# Shaping a minibinder against a LuxR family regulator

The target was LuxR family protein 2, a bacterial regulatory protein from Alcaligenaceae, and the sequence used may represent a single domain.

Target sequence: MGSALNPSSSPAQAIKPLSERQASCLHWAALGKTSWETARILGVSESTVNFHLCNACEKLGVRGRRAAVVAALRLGLIEPVTA

Starting minibinder, 89 residues: SNKVDYHLRRIERAMRRIAKGVSPEARRKLKKAFREFKKSVLAARGDDDFLEKLKKIAFKFMKEIDKYVGDEAIEELFALFEAFKEALQ

This is the structural model for those sequences.
């Protein structure tokens, strides 16, 4: 767990760290890959990718993978997309 | 059917192995989660919409155990669920 995303000990903590796989799934989603394509890239089932993206959305407090990608980039939880 | 029992046993074996790698408290939580999962699957067995119910039951189960296990265990269990779903089609 990365403590950099938990800047306060107050009970108002809103963001939990992403697992490595959750961040990886969002990375490929940020590059425009479908869950099917991401599953092939990572060597897991499509159900696994969708599960990780669902959990990432919950941890980021957003709905939908597009919002999760934006939030993760804003918070520095995944690397910026490069051409 | 015998297919349901077969796949539940495969998932149970994986859960026992995974449970050996976690704390005693997490092990208790995993055992409880599996018992509830198995109960739900057996309760839905024979329903016309069993496959759809299985998908929901499995997702709920995976969300619960995710609190205690790493991504490799999650990925392994989803592979077992894919085989289970495939056997029902």
């Amino acid at each position: 767990m990365g403590s950099a995303l938990n800047p306060s000990s107050s009970p108002a903590q809103a963001i939990k760290p992403l697992s490595e796989r959750q961040a990886s799934c969002l990375h490929w989603a940020a590059l425009g890959k479908t869950s099917w394509e991401t599953a092939r890239i990572l060597g897991v089932s499509e159900s696994t990718v969708n599960f990780h993206l669902c959990n990432a959305c919950e941890k980021l407090g957003v709905r939908g993978r597009r919002a999760a990608v934006v939030a993760a980039l804003r918070l520095g939880l995944i690397e910026p997309v490069t051409a | 059917s015998n297919k349901v029992d077969y796949h539940l046993r495969r998932i149970e074996r994986a859960m026992r192995r995974i449970a050996k790698g976690v704390s005693p408290e997490a092990r208790r939580k995993l055992k409880k989660a599996f018992r509830e999962f198995k109960k739900s699957v057996l309760a839905a067995r024979g329903d016309d919409d069993f496959l759809e119910k299985l998908k929901k039951i499995a997702f709920k189960f995976m969300k619960e155990i995710d609190k205690y296990v790493g991504d490799e265990a999650i990925e392994e269990l989803f592979a077992l669920f894919e085989a289970f779903k495939e056997a029902l089609q």

The site was largely helical. Binder helix 3 (F59, M62, K63 and D66) lay against target F51, C54, N55 and E58. Binder helix 4 (D71, I74, E75, F78 and E82) also met target F51, along with S19, R21, V44, S45, S47, T48 and H52.

The structures and binding effects described here, however plausible, were computed rather than measured. Each mutant was made from the best design so far, called the template, and compared with it.

## The target's arginine and phenylalanine

The first mutation, E75D, shortened a binder glutamate that formed a salt bridge with target R21 and rested against V44 and T48. The modelled interaction was essentially unchanged, and the template stayed as it was. Aspartate kept the same partners, suggesting that either acid could reach the arginine.

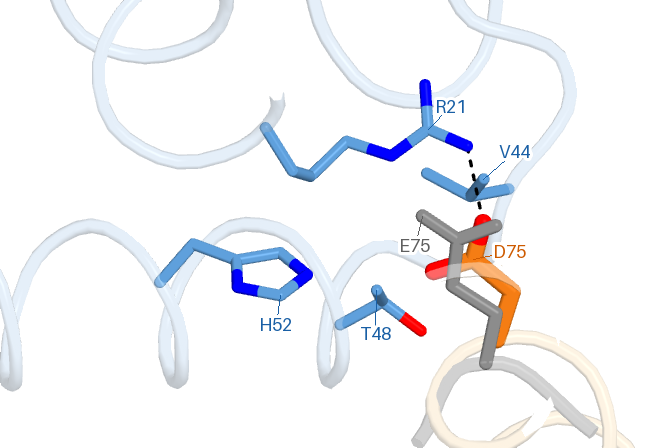
E75D beside target R21, V44, T48 and H52, with the old side chain in gray, the new one in orange and target residues in blue. In every panel, a dashed line is a polar contact in that particular model; the text follows the consensus of the predictions, so the two can differ.

F59W replaced a helix 3 phenylalanine that touched target F51 and C54. The modelled interaction got stronger, and this mutant became the template. Tryptophan kept those contacts and also reached target N50, so its larger ring probably covered more of the target helix.

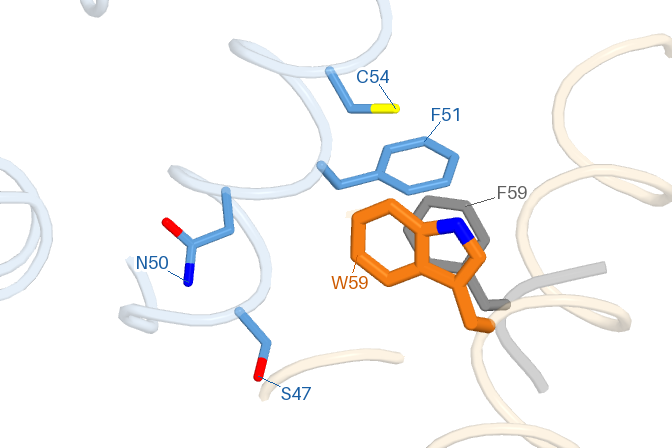
F59W with target S47, N50, F51 and C54.

Binder I74 leaned against target F51, and I74N exchanged it for a polar amide. The result was a much weaker modelled interaction. Asparagine only grazed F51, and binder D66 lost its hydrogen bond to target N55. The aromatic ring probably needed a well-fitting nonpolar neighbor here.

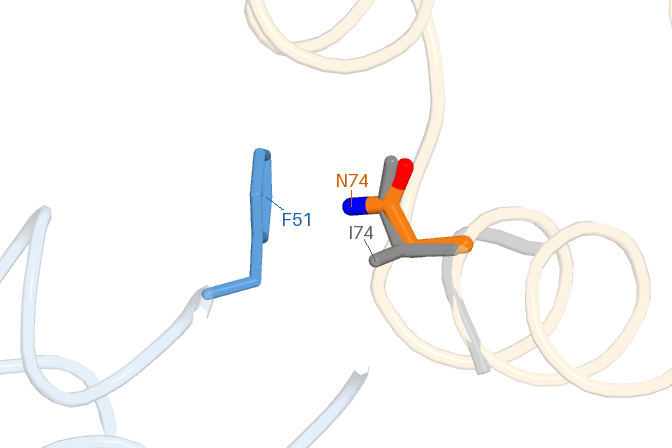
I74N next to target F51.

F78V put a small, branched side chain where a binder phenylalanine had spanned target S47, T48 and F51. This weakened the modelled interaction. Valine reached only S47 and T48, and contacts shifted elsewhere: binder D66 gained a hydrogen bond to target Q22, while binder K63 and K85 lost theirs to target N55 and S47, respectively. Valine may have been too short to fill the space.

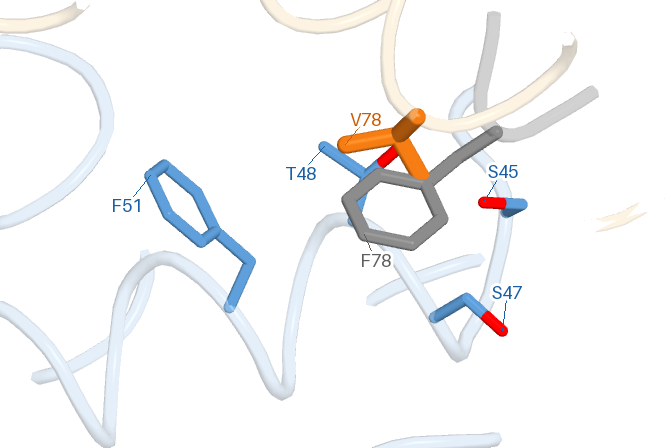
F78V among target S45, S47, T48 and F51.

## The polar rim and the aromatic center

K63R, D71S and E75H were made together. Binder K63 had contacted target F51, N55 and E58; D71 had met target S19, R21 and H52; and E75 had paired with R21. The modelled interaction became much weaker, and the binder could not be placed reliably. Removing two acids near the target arginine was a plausible cause, although the mutations were not tested separately.

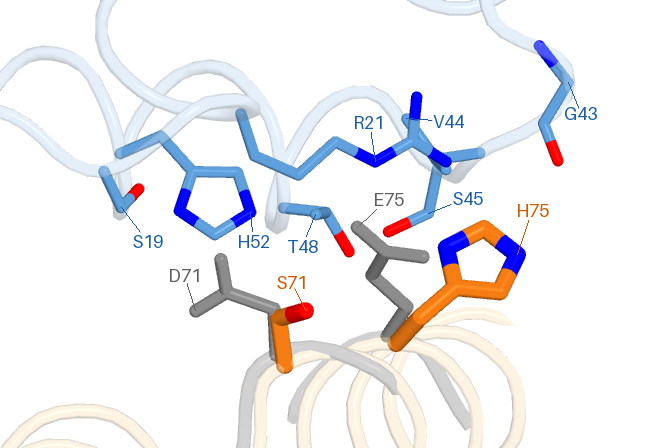
E75H and D71S laid onto the template's pose, near target S19, R21, T48 and H52.

M62Y exchanged a flexible binder methionine, in contact with target F51, for tyrosine. Predicted binding weakened sharply. The tyrosine still touched F51, and binder E75 even gained a hydrogen bond to target H52, so the contacts did not explain the loss.

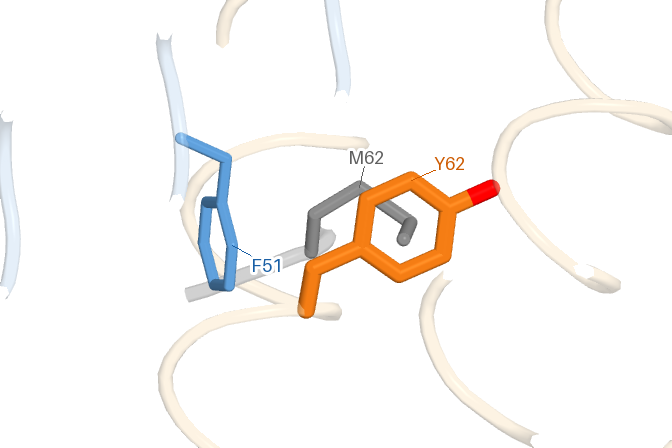
M62Y beside target F51.

The next mutant combined W59Y, D66S and F78L. All three binder positions bordered target F51; in addition, W59 touched target N50 and C54, D66 hydrogen-bonded to N55, and F78 met S47 and T48. Together the mutations made the modelled interaction much weaker. Y59 exchanged its N50 contact for a hydrogen bond to the N55 backbone, S66 made no bond to N55, and L78 lost T48. Binder D71 gained a hydrogen bond to target H52, but K63 lost its bond to N55 and E75 its salt bridge to R21. The disturbance appeared to spread across both binder helices.

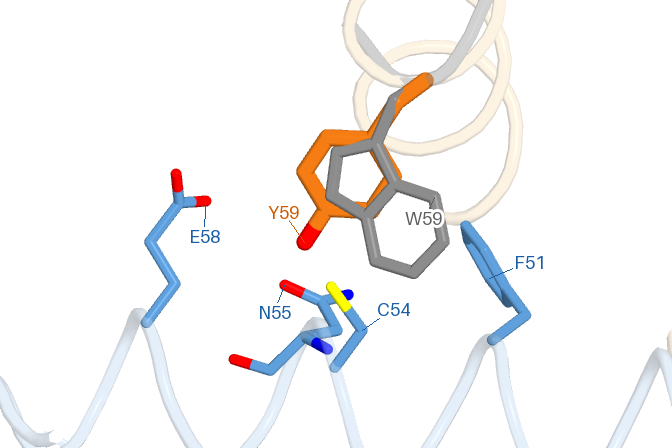
W59Y with target F51, C54, N55 and E58, the old binder laid onto the new pose.

At one end of the interface, binder E82 touched target S45 and hydrogen-bonded to S47. With E82S, the modelled interaction was far weaker. Serine made no lasting target contact, and binder K85 also lost its bond to S47. Glutamate's reach, and perhaps its charge, seemed to secure this edge.

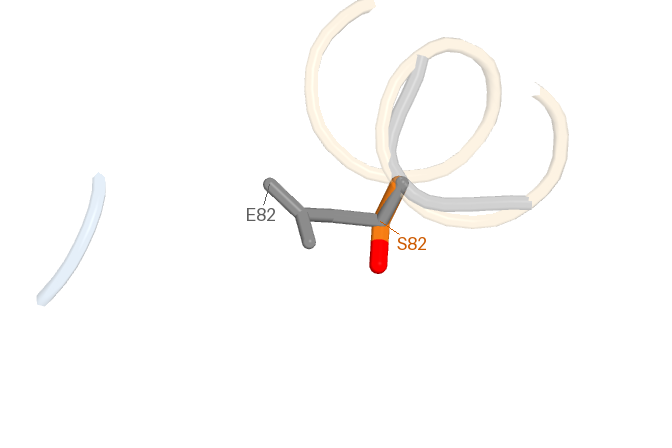
E82S, with the old binder laid onto the new pose and no target residue near enough to draw.

## The R21 patch and the flanks of F51

E75W placed a bulky ring where the binder's glutamate had met target R21, V44 and T48. The modelled interaction weakened greatly, and no dependable binding arrangement emerged. Since aspartate had been tolerated, lost charge, added bulk or both were probably responsible.

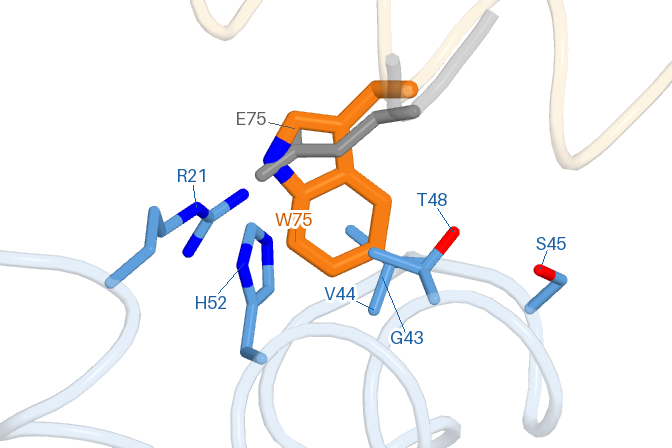
E75W laid onto the template's pose, near target R21, V44, T48 and H52.

E75W was then combined with W59V and D71H, altering the binder's ring against target N50, F51 and C54 as well as both acids touching R21. Here too the modelled interaction was much weaker, and the binder's placement was uncertain. E75W alone had produced a similar result, so little could be inferred about its companions.

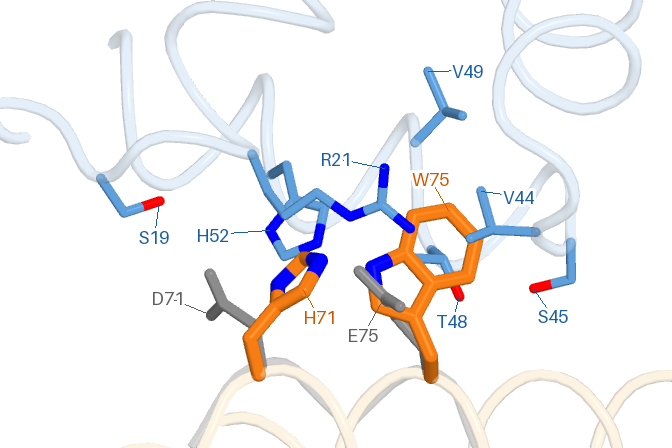
E75W and D71H laid onto the template's pose, near target S19, R21, V44 and H52.

D66N, E75L and F78Y changed binder residues that had, respectively, hydrogen-bonded to target N55, paired with R21, and covered S47, T48 and F51. The modelled interaction got weaker, and the binder moved to another surface. There, binder N66 hydrogen-bonded to target R74, L75 lay against target R66, V69 and V70, and Y78 met target H27, A30, L31 and L73. These contacts belonged to a different pose and apparently did not make up for leaving the original site.

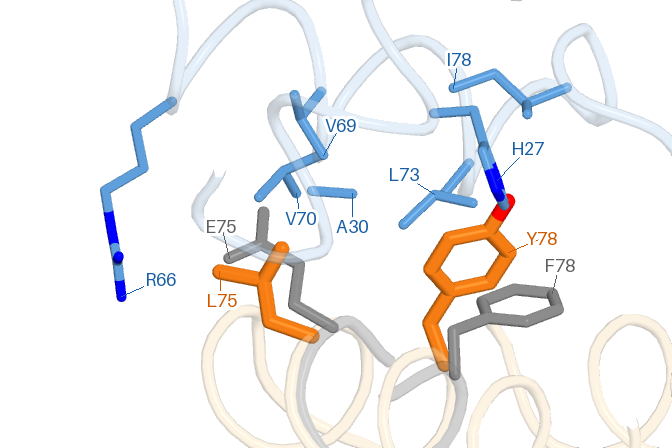
F78Y and E75L near target H27, A30, R66, V69, V70 and L73, with the old binder laid onto the new pose.

W59Y was also made alone, replacing the binder tryptophan that touched target N50, F51 and C54. A weaker modelled interaction followed. Tyrosine retained only F51, supporting the idea that broad, largely nonpolar coverage suited this position. The template still carried F59W as its only mutation.

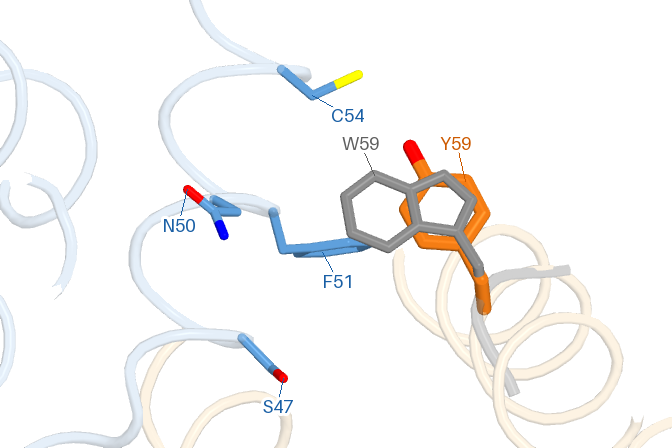
W59Y with target S47, N50, F51 and C54.

## From R21 across H52 to N55

E72D, E75D and F78M were introduced together on helix 4. Binder E72 had no persistent target contact, E75 met target R21, V44 and T48, and F78 lay across target S47, T48 and F51. The modelled interaction grew stronger, and all three mutations entered the template.

D72 formed a new salt bridge with R21, while D75 kept the glutamate's partners and added a hydrogen bond to target H52. Binder D71 gained bonds to the backbone of target E20 and R21, and I74 reached H52. M78 touched S47 and T48, with F51 contact appearing in other models of this design. The shorter acids may have let the helix settle closer, but no single mutation could be credited, and E75D alone had been neutral in the starting design.

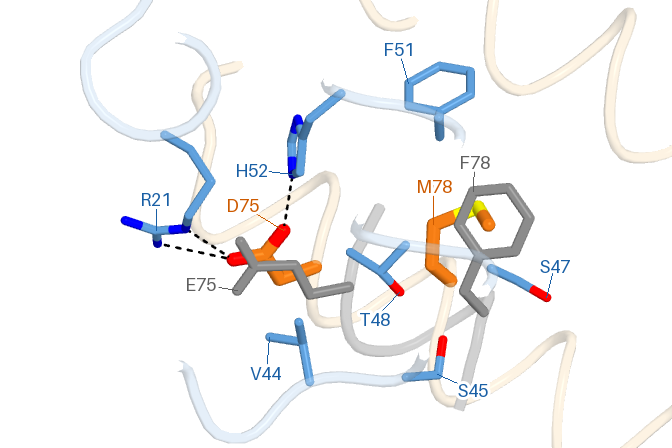
E75D and F78M with target R21, V44, S47, T48, F51 and H52.

D66S, now by itself, replaced a binder aspartate that touched target F51 and hydrogen-bonded to N55. It strengthened the modelled interaction and was carried forward. Serine made the same contacts, so these offered no explanation; perhaps a neutral hydroxyl was easier to shield from water beside the ring than a charged group. Its earlier appearance with W59Y and F78L, on a different template, had been a poor guide to its effect here.

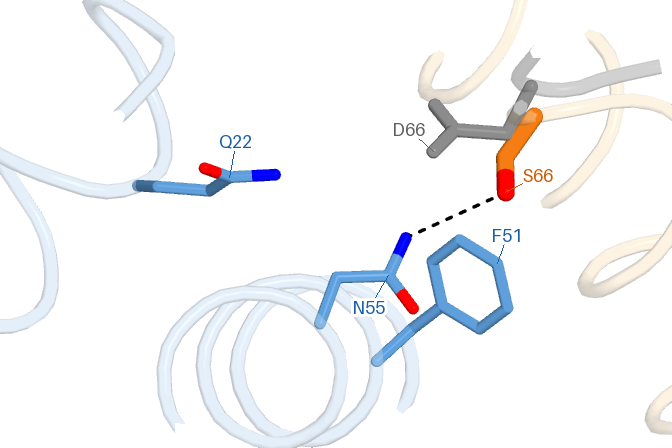
D66S near target Q22, F51 and N55.

I74L moved a methyl branch within the binder side chain that contacted target F51 and H52. The modelled interaction became far weaker. Leucine kept H52 but lost F51. Taken with I74N, this suggested that the position needed a shape able to fit against F51, and that hydrophobicity alone was insufficient.

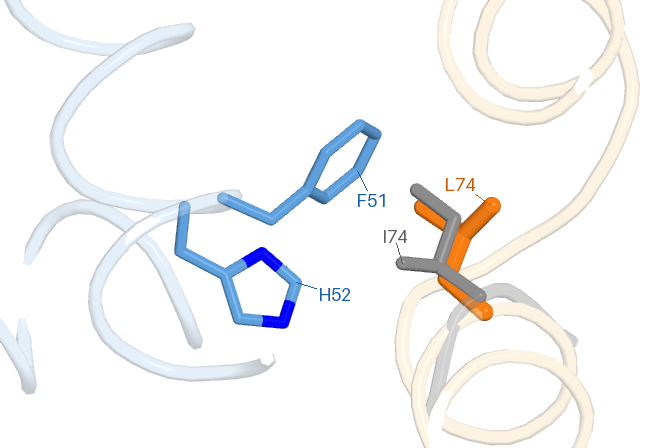
I74L beside target F51 and H52.

D71N neutralized a binder aspartate that hydrogen-bonded to target S19 and the backbone of R21. Predicted binding was much weaker. Asparagine still bonded to S19 and touched R21, but the backbone bond disappeared, as did the salt bridge from binder D72 to R21. The carboxylate probably helped organize this polar network.

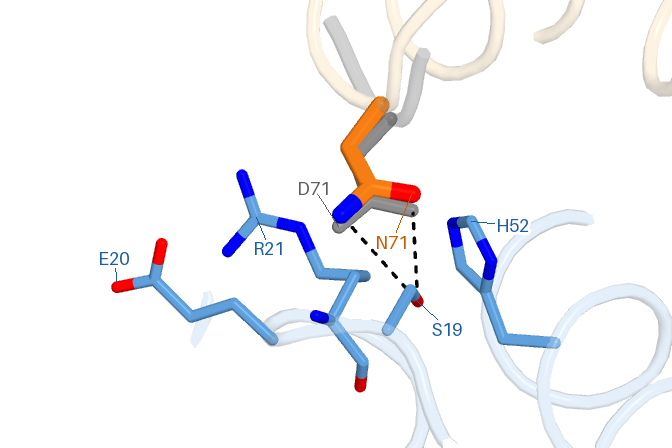
D71N among target S19, E20, R21 and H52.

W59Y, I74N and M78A altered three binder residues around target F51, which also reached target C54, H52, and S47 and T48, respectively. The modelled interaction weakened greatly, leaving no trustworthy pose. W59Y and I74N had each been unfavorable alone, and the combination probably stripped too much nonpolar surface from around F51.

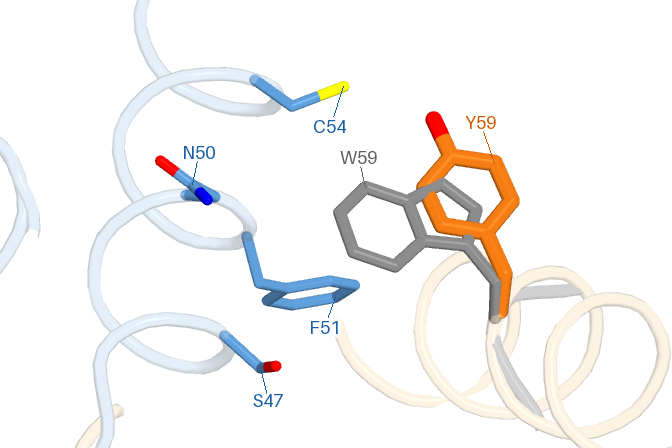
W59Y laid onto the template's pose, near target S47, N50, F51 and C54.

## The whole interface

The best design carried F59W, D66S, E72D, E75D and F78M. Its modelled interaction was much stronger than that of the starting design, and its interface was predicted with confidence.

Final sequence: SNKVDYHLRRIERAMRRIAKGVSPEARRKLKKAFREFKKSVLAARGDDDFLEKLKKIAWKFMKEISKYVGDDAIDELMALFEAFKEALQ

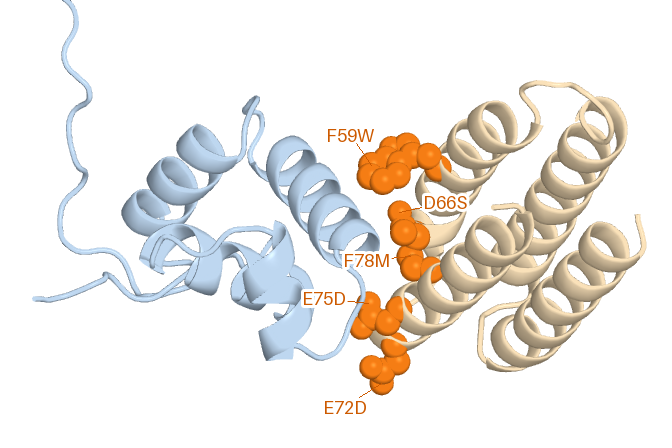
The final complex, with the target in pale blue, the binder in pale orange and side chains that differ from the start as orange spheres.

The predictions favored a closely fitted, mostly nonpolar surround for target F51: tryptophan at binder position 59, methionine at 62, isoleucine at 74, and methionine or phenylalanine at 78. Around target R21 they favored acids, with aspartate at binder positions 71, 72 and 75, although the benefit of the latter two was seen only together with F78M. At the rim, serine at 66 suited target N55, the retained K63 linked target N55 and E58, and glutamate at 82 reached target S47.

The same predictions argued against removing the charge at binder position 71 or 75, shortening 82 to serine or 78 to valine, and placing tyrosine at 59 or 62. At position 74, even the close substitute leucine was strongly disfavored.